# Reading a minibinder's interface with a Bet v I family protein

The target is a Bet v I/Major latex protein domain-containing protein from Magnoliopsida.

Target sequence: MVAGSLSDELVSPVSVGRLWKACVKDAHNLIPKIMPHMISSVEVCEGNGGVGTVKKINFTKEIKGYTYVKDKTVALDDEKFFLKYSLIEGGLIGKKFKSVSIEFKFEEGANGGSVSKMKTEYETIGDAPLSEVEGKEMKENLLSMFKAVEGYLLQNHDAYA

Starting binder sequence: MFEDYFSKEELKEIEEKLKEILGFEPTEEDKKKMIEILKKSKNISEAANGLVDLLKKIFEENGIELPPPSYYLNVAIDIATKFLLRNKN

A model of the two together, with the target as the first chain:
Amino acid sequence: MVAGSLSDELVSPVSVGRLWKACVKDAHNLIPKIMPHMISSVEVCEGNGGVGTVKKINFTKEIKGYTYVKDKTVALDDEKFFLKYSLIEGGLIGKKFKSVSIEFKFEEGANGGSVSKMKTEYETIGDAPLSEVEGKEMKENLLSMFKAVEGYLLQNHDAYA
Amino acid sequence: MFEDYFSKEELKEIEEKLKEILGFEPTEEDKKKMIEILKKSKNISEAANGLVDLLKKIFEENGIELPPPSYYLNVAIDIATKFLLRNKN
Repeated sequence: MVAGSLSDELVSPVSVGRLWKACVKDAHNLIPKIMPHMISSVEVCEGNGGVGTVKKINFTKEIKGYTYVKDKTVALDDEKFFLKYSLIEGGLIGKKFKSVSIEFKFEEGANGGSVSKMKTEYETIGDAPLSEVEGKEMKENLLSMFKAVEGYLLQNHDAYA
Repeated sequence: MFEDYFSKEELKEIEEKLKEILGFEPTEEDKKKMIEILKKSKNISEAANGLVDLLKKIFEENGIELPPPSYYLNVAIDIATKFLLRNKN
């Protein structure tokens, strides 16, 4: 069993408040609309958005190897713009990974913009470490969601104002 | 041409990213097709989706196994965002 982490930091001209609402508070509605080639739907299976909320992300056929993942909100702080959630079912859980959790922290940046910090923590099944290719894919998946949301917000100035 | 729609800095970044995911420089014909898609698109999501379809066709025509979708989606979103923010509204 190998434990590890991956992290990324992104600077954006979009404000923290708008990113928080779009990436966190309303993501289950927004993401399927702006990423239809990867995500077909997001279902709220349990809870109402707070800690303990379970969401099922259904993927399109373009995603190979699995059709969905479920995540559970572990921590949510609307004042500090911090979210932590764990993948609890589907995807590579029970195959490659014993556990995966993701953190988002949004901080104010220059000129009304933001700095978004993303961290993935994982434990593997077995003793094989995460390969470079696997690590890149995990980072790219989070980046694609962030970039899609950012692009939407940059083009729709009134959205989530 | 590509350079008419992007800054020099943006163009360098886009070409590096395209070379990374394709393994070669895109042809001028492919770049023209990308611009055609971008010009017809109403929003970033529509533009990115059209670029994804073109990239998948380029992979297929060159006998390249499709990489994970997020790899070329991220490049497509980046190109679409730069284009539409610079050239529309």

All structures and binding effects described here are computed predictions, not measurements.

## Contacts with the target's helices

Trial 1 makes the binder mutations Ile44Leu/Ser70Tyr. Ile44, in helix 3, rests against target Gly151 and Gln155 and hydrogen-bonds to Gln155 through its backbone. Ser70, in helix 4, touches target Met38, Glu140 and Asn141, hydrogen-bonding to the last. Against the target, this form is predicted to perform far worse than the starting design and is dropped. No reliable bound arrangement emerges. Tyrosine may be too bulky for serine's place, but either mutation could be responsible.

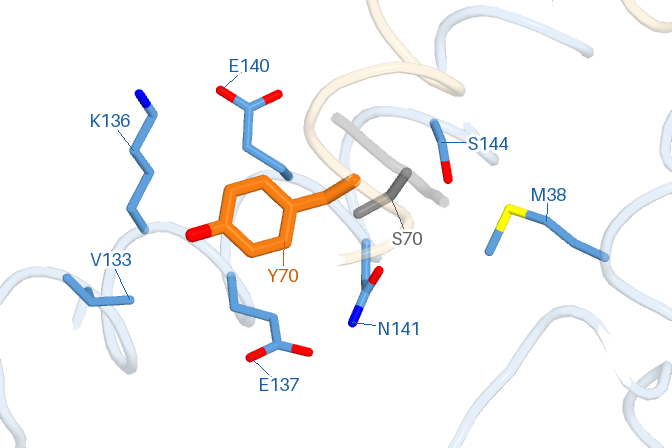
Ser70Tyr is shown with the old side chain gray, the new one orange, and target residues including Met38, Glu140 and Asn141 blue. Throughout, dashed lines are the polar contacts of just the one model drawn; the discussion ignores those that don't recur across predictions.

Trial 2 makes Leu84His in helix 4, where leucine only grazes target Gln155. Predicted affinity following Leu84His turns out higher, making this the best design so far. His84 lies against Gln155 and hydrogen-bonds to it, while binder Ser70 loses contact with target Met38. The polar ring probably suits glutamine's amide better than leucine's hydrocarbon side chain, which cannot hydrogen-bond.

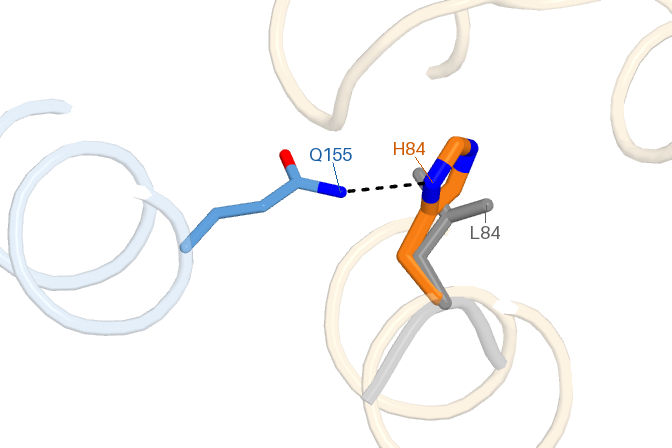
Leu84His is shown beside target Gln155.

## The target loops around His37 and Glu62

Trial 3 makes Asn49Ser/Pro69Leu. Asn49, in helix 3, touches target Pro36, and Pro69, in helix 4, touches target Met38 and Glu62. Computed affinity after these mutations stands above that of the best design so far, so both are carried forward with His84. Ser49 hydrogen-bonds to target His37, as binder Asp53 now does too, and Leu69 reaches target His37, Met38, Glu62 and Ile63. Broader nonpolar packing and the new hydrogen bonds may both help, but their contributions cannot be separated.

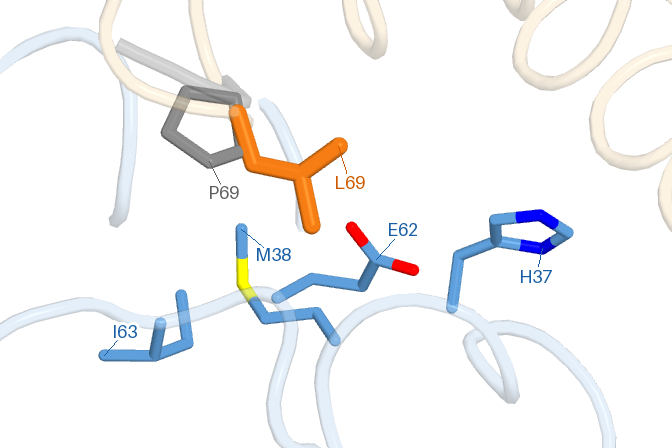
Pro69Leu is shown among target His37, Met38, Glu62 and Ile63.

Trial 4 makes Ser49Tyr/Val52His in helix 3. Ser49 hydrogen-bonds to target His37, and Val52 leans on the same residue. Modelled binding is far worse than that of the best design so far, and neither mutation is kept. Both new rings touch His37, but position 49 loses its hydrogen bond. Binder Leu69 also parts from target His37 and Ile63, and binder Leu73 from target Met38. The added bulk may prop the neighboring surfaces apart.

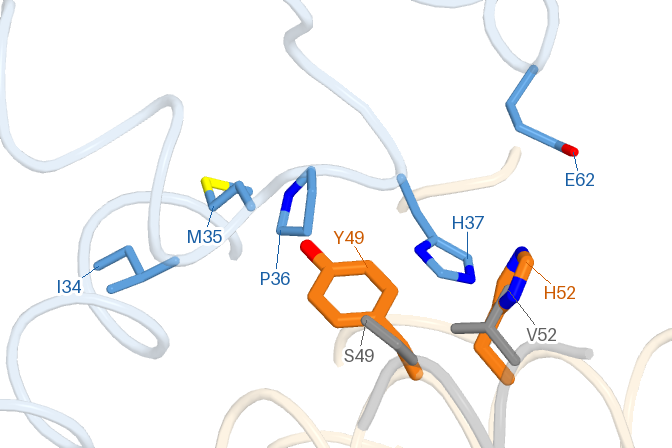
Ser49Tyr/Val52His is shown with target Ile34, Met35, Pro36, His37 and Glu62.

## Along binder helices 3 and 4

Trial 5 makes Ile44Thr, changing the residue that sits against target Gly151 and Gln155. Set against the best design so far, the variant is predicted to bind far more weakly and is discarded. It has no dependable placement on the target. Threonine branches like isoleucine but is smaller and polar, which suggests that branching alone is not enough here.

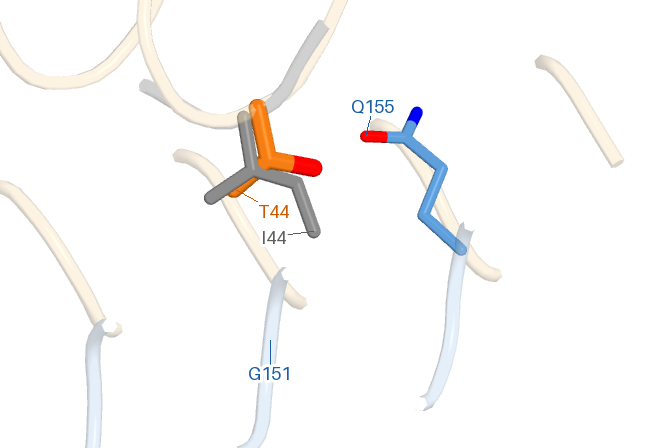
Ile44Thr is overlaid on the earlier design's pose, beside target Gly151 and Gln155.

Trial 6 makes Tyr71Gln in helix 4. The tyrosine lies along target Lys136, Glu137 and Glu140 and hydrogen-bonds to the backbone of target Val133. The variant is about the same as the best design so far in predicted binding, and Tyr71 stays. Gln71 only brushes Glu140, and binder Asn74 loses a hydrogen bond to that residue. The lost contacts do not explain the tie; perhaps they contribute little, since water also interacts well with this charged patch.

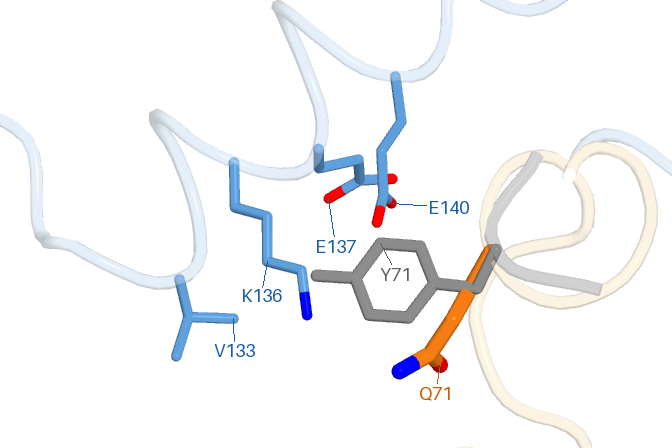
Tyr71Gln is shown with target Val133, Lys136, Glu137 and Glu140.

Trial 7 makes Tyr71Asn/His84Met. Tyr71 covers that same charged patch, and His84 hydrogen-bonds to target Gln155. This form is expected to perform worse against the target than the best design so far and is set aside. Asn71 and Met84 only skim target Glu140 and Gln155, respectively, and binder Asn74 again loses its bond to Glu140. Similar losses were tolerated with Tyr71Gln, so suspicion falls on His84Met, although this trial does not isolate it.

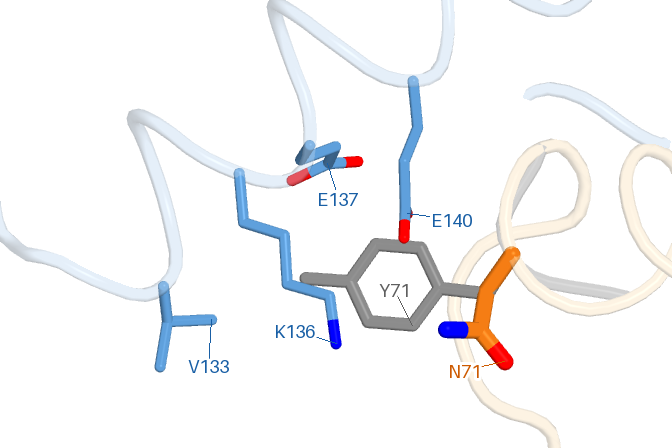
Tyr71Asn is shown with target Val133, Lys136, Glu137 and Glu140.

Trial 8 makes Glu46Asp at a helix 3 position with no persistent target contact. Predicted affinity turns out essentially unchanged, and Glu46 is retained. Aspartate makes no lasting contact either. Shortening a side chain that does not engage the target, while keeping its charge, probably alters little.

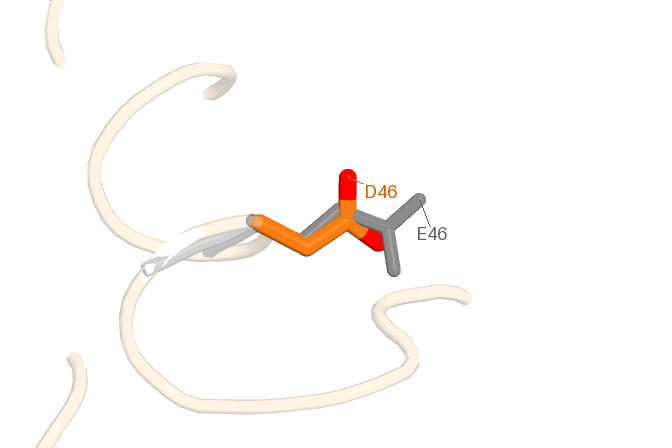
Glu46Asp is shown with no target residue near enough to draw.

Trial 9 makes Leu69Arg/Leu85Val in helix 4. Leu69 nestles among target His37, Met38, Glu62 and Ile63, while Leu85 meets target Leu154. Computed affinity stands far below that of the best design so far, so both leucines stay. The complex is too uncertain for its contacts to be read. Arginine may fit the partly nonpolar site poorly despite the nearby glutamate, or valine may fall short of Leu154.

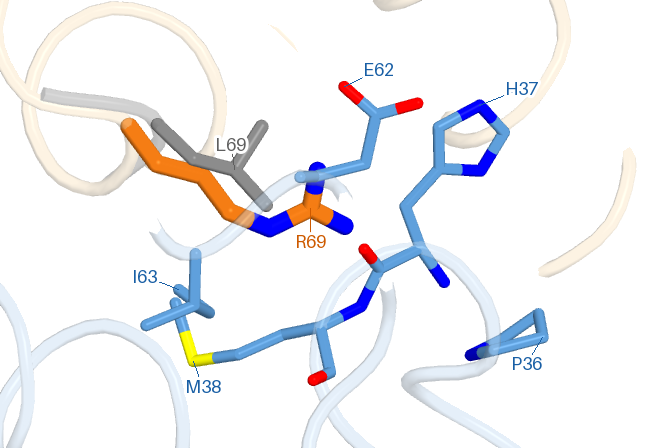
Leu69Arg is overlaid on the earlier design's pose, with target Pro36, His37, Met38, Glu62 and Ile63.

## The target surface around Gly151

Trial 10 makes Ile44Ser/Leu73Ser. Ile44 covers target Gly151 and Gln155, and Leu73, in helix 4, touches target Met38. Modelled binding is far worse than that of the best design so far, and the pair is dropped. No convincing binding mode appears. Each mutation swaps a large hydrophobic side chain for a small polar one, plausibly giving up the benefit of burying nonpolar surface.

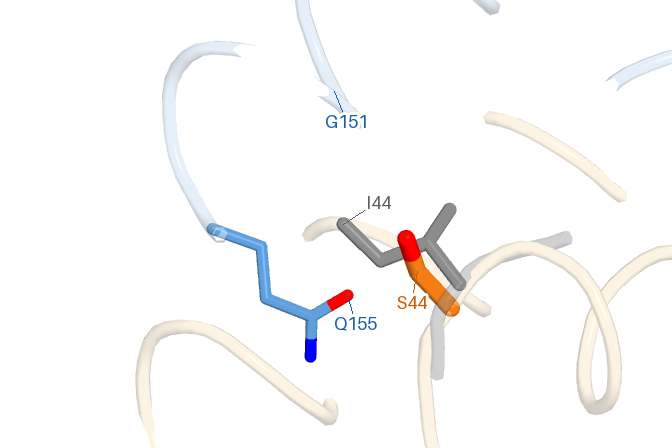
Ile44Ser is overlaid on the earlier design's pose, beside target Gly151 and Gln155.

Trial 11 makes Ile44Ala/Ile77Gly. Ile44 meets target Gly151 and Gln155, while Ile77, in helix 4, rests on target Lys147 and Ala148. Compared with the best design so far, the variant is predicted to bind far more weakly and is not kept. Ala44 preserves the backbone hydrogen bond to Gln155, but both positions lose their packing. Binder Glu20 loses its salt bridge to target Lys136, and binder Ser49 and Asn74 lose hydrogen bonds to target His37 and the Ser144 backbone, respectively. Reduced packing may loosen the whole interface, and glycine may also destabilize helix 4.

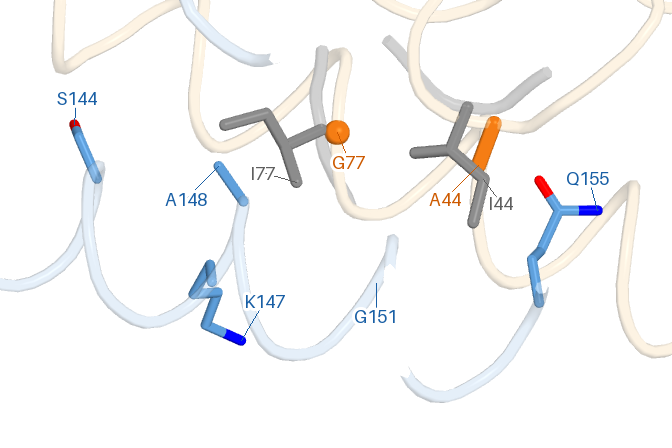
Ile44Ala/Ile77Gly is shown with target Ser144, Lys147, Ala148, Gly151 and Gln155.

Trial 12 makes Ile44Arg at the contact with target Gly151 and Gln155. The variant is predicted to be a far weaker binder than the best design so far and is discarded. Its position on the target is unresolved. Glycine has no side chain and lets a partner approach closely, so a compact nonpolar group probably suits Gly151 better than a long, charged one.

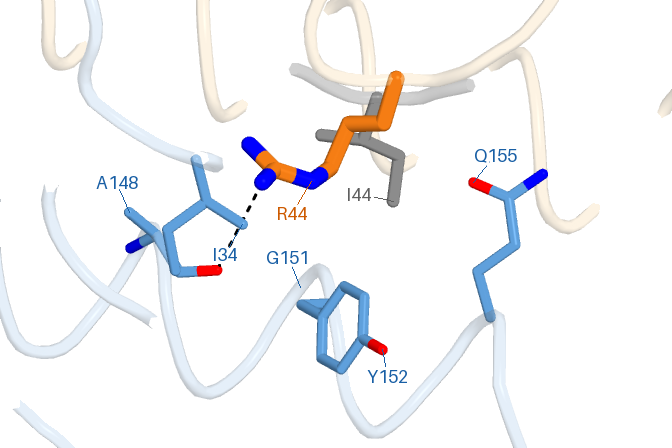
Ile44Arg is shown with target Ile34, Ala148, Gly151, Tyr152 and Gln155.

Trial 13 makes Ile44Ala alone, shortening the side chain that meets target Gly151 and Gln155. This form is expected to perform far worse than the best design so far, and isoleucine stays. Ala44 now only brushes target Pro13, suggesting a shifted binder. The salt bridge from binder Glu20 to target Lys136 disappears, as do contacts from binder Ser45 and Leu69 to target Ile34 and Ile63, respectively. Trimming position 44 appears sufficient to unsettle the interface, even with binder Ile77 intact.

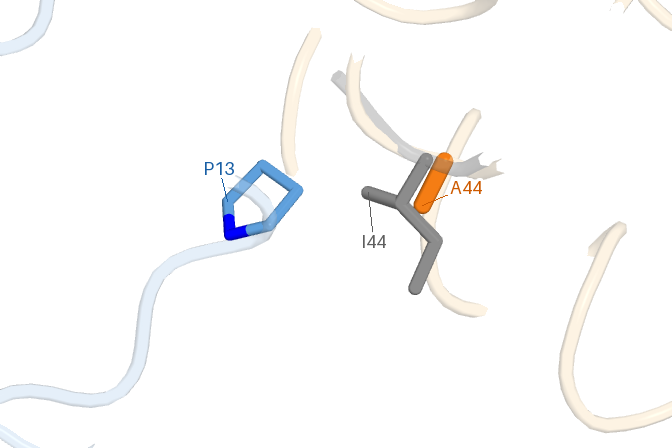
Ile44Ala is shown near target Pro13, with the old binder overlaid on the new pose.

Trial 14 makes Ile44Asn, again opposite target Gly151 and Gln155. Predicted affinity turns out far lower than for the best design so far, and the mutation is dropped. No trustworthy complex emerges. Asparagine is not much smaller than isoleucine, but its amide is probably costly to withdraw from water here.

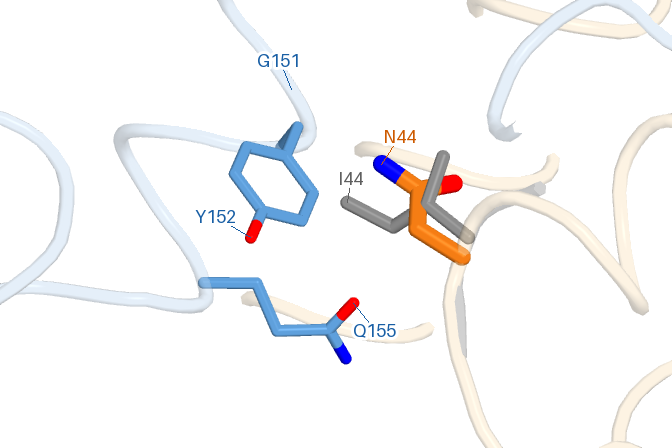
Ile44Asn is overlaid on the earlier design's pose, with target Gly151, Tyr152 and Gln155.

Trial 15 makes Ile44Pro, where isoleucine both touches target Gly151 and bonds through its backbone to target Gln155. Computed affinity stands far below that of the best design so far, which is retained. The bound geometry is uncertain. Although nonpolar, proline has a different shape and no backbone NH, so it may disturb the packing, the hydrogen bonding or the helix itself.

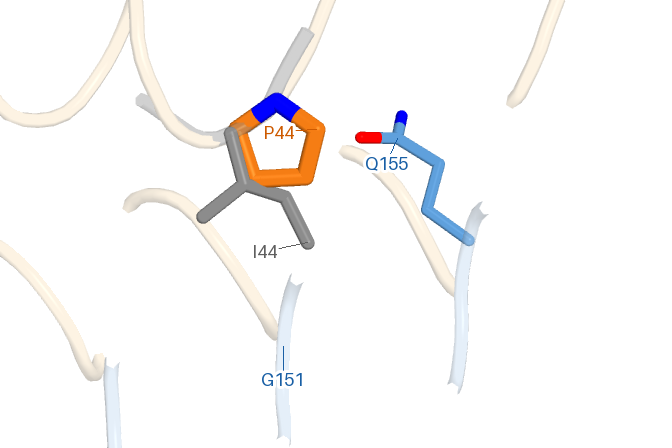
Ile44Pro is overlaid on the earlier design's pose, beside target Gly151 and Gln155.

## The whole interface

The best design overall comes from trial 3 and carries Asn49Ser/Pro69Leu/Leu84His. It is predicted to bind far better than the starting design, with a confidently modelled interface.

Final binder sequence: MFEDYFSKEELKEIEEKLKEILGFEPTEEDKKKMIEILKKSKNISEAASGLVDLLKKIFEENGIELPPLSYYLNVAIDIATKFHLRNKN

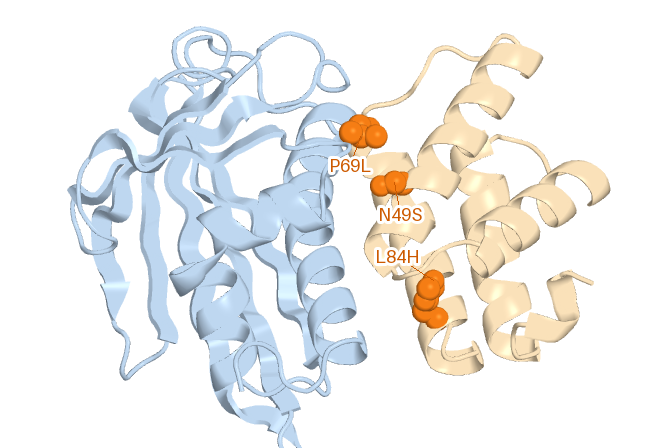
The final complex is shown with the target pale blue, the binder pale orange, and side chains that differ from the start as orange spheres.

The predictions most clearly favor isoleucine at binder position 44, apparently for its nonpolar bulk and shape against target Gly151 and Gln155. Every variant replacing it fares far worse, although leucine and serine appear only alongside other mutations. The favored design also places hydrophobic binder residues Leu69 and Leu73 against the target's loops, and Ile77 and Leu85 against its helical surface, with support coming only from paired mutations.

Among polar contacts, the predictions favor a hydrogen-bonding histidine at binder position 84 for target Gln155 and, together with Leu69, a small serine at position 49 for target His37. Binder position 71 tolerates glutamine and position 46 aspartate, without gain. The predictions argue against crowding target His37 with a pair of rings, and against shrinking the binder's hydrophobic anchors or making them polar or charged.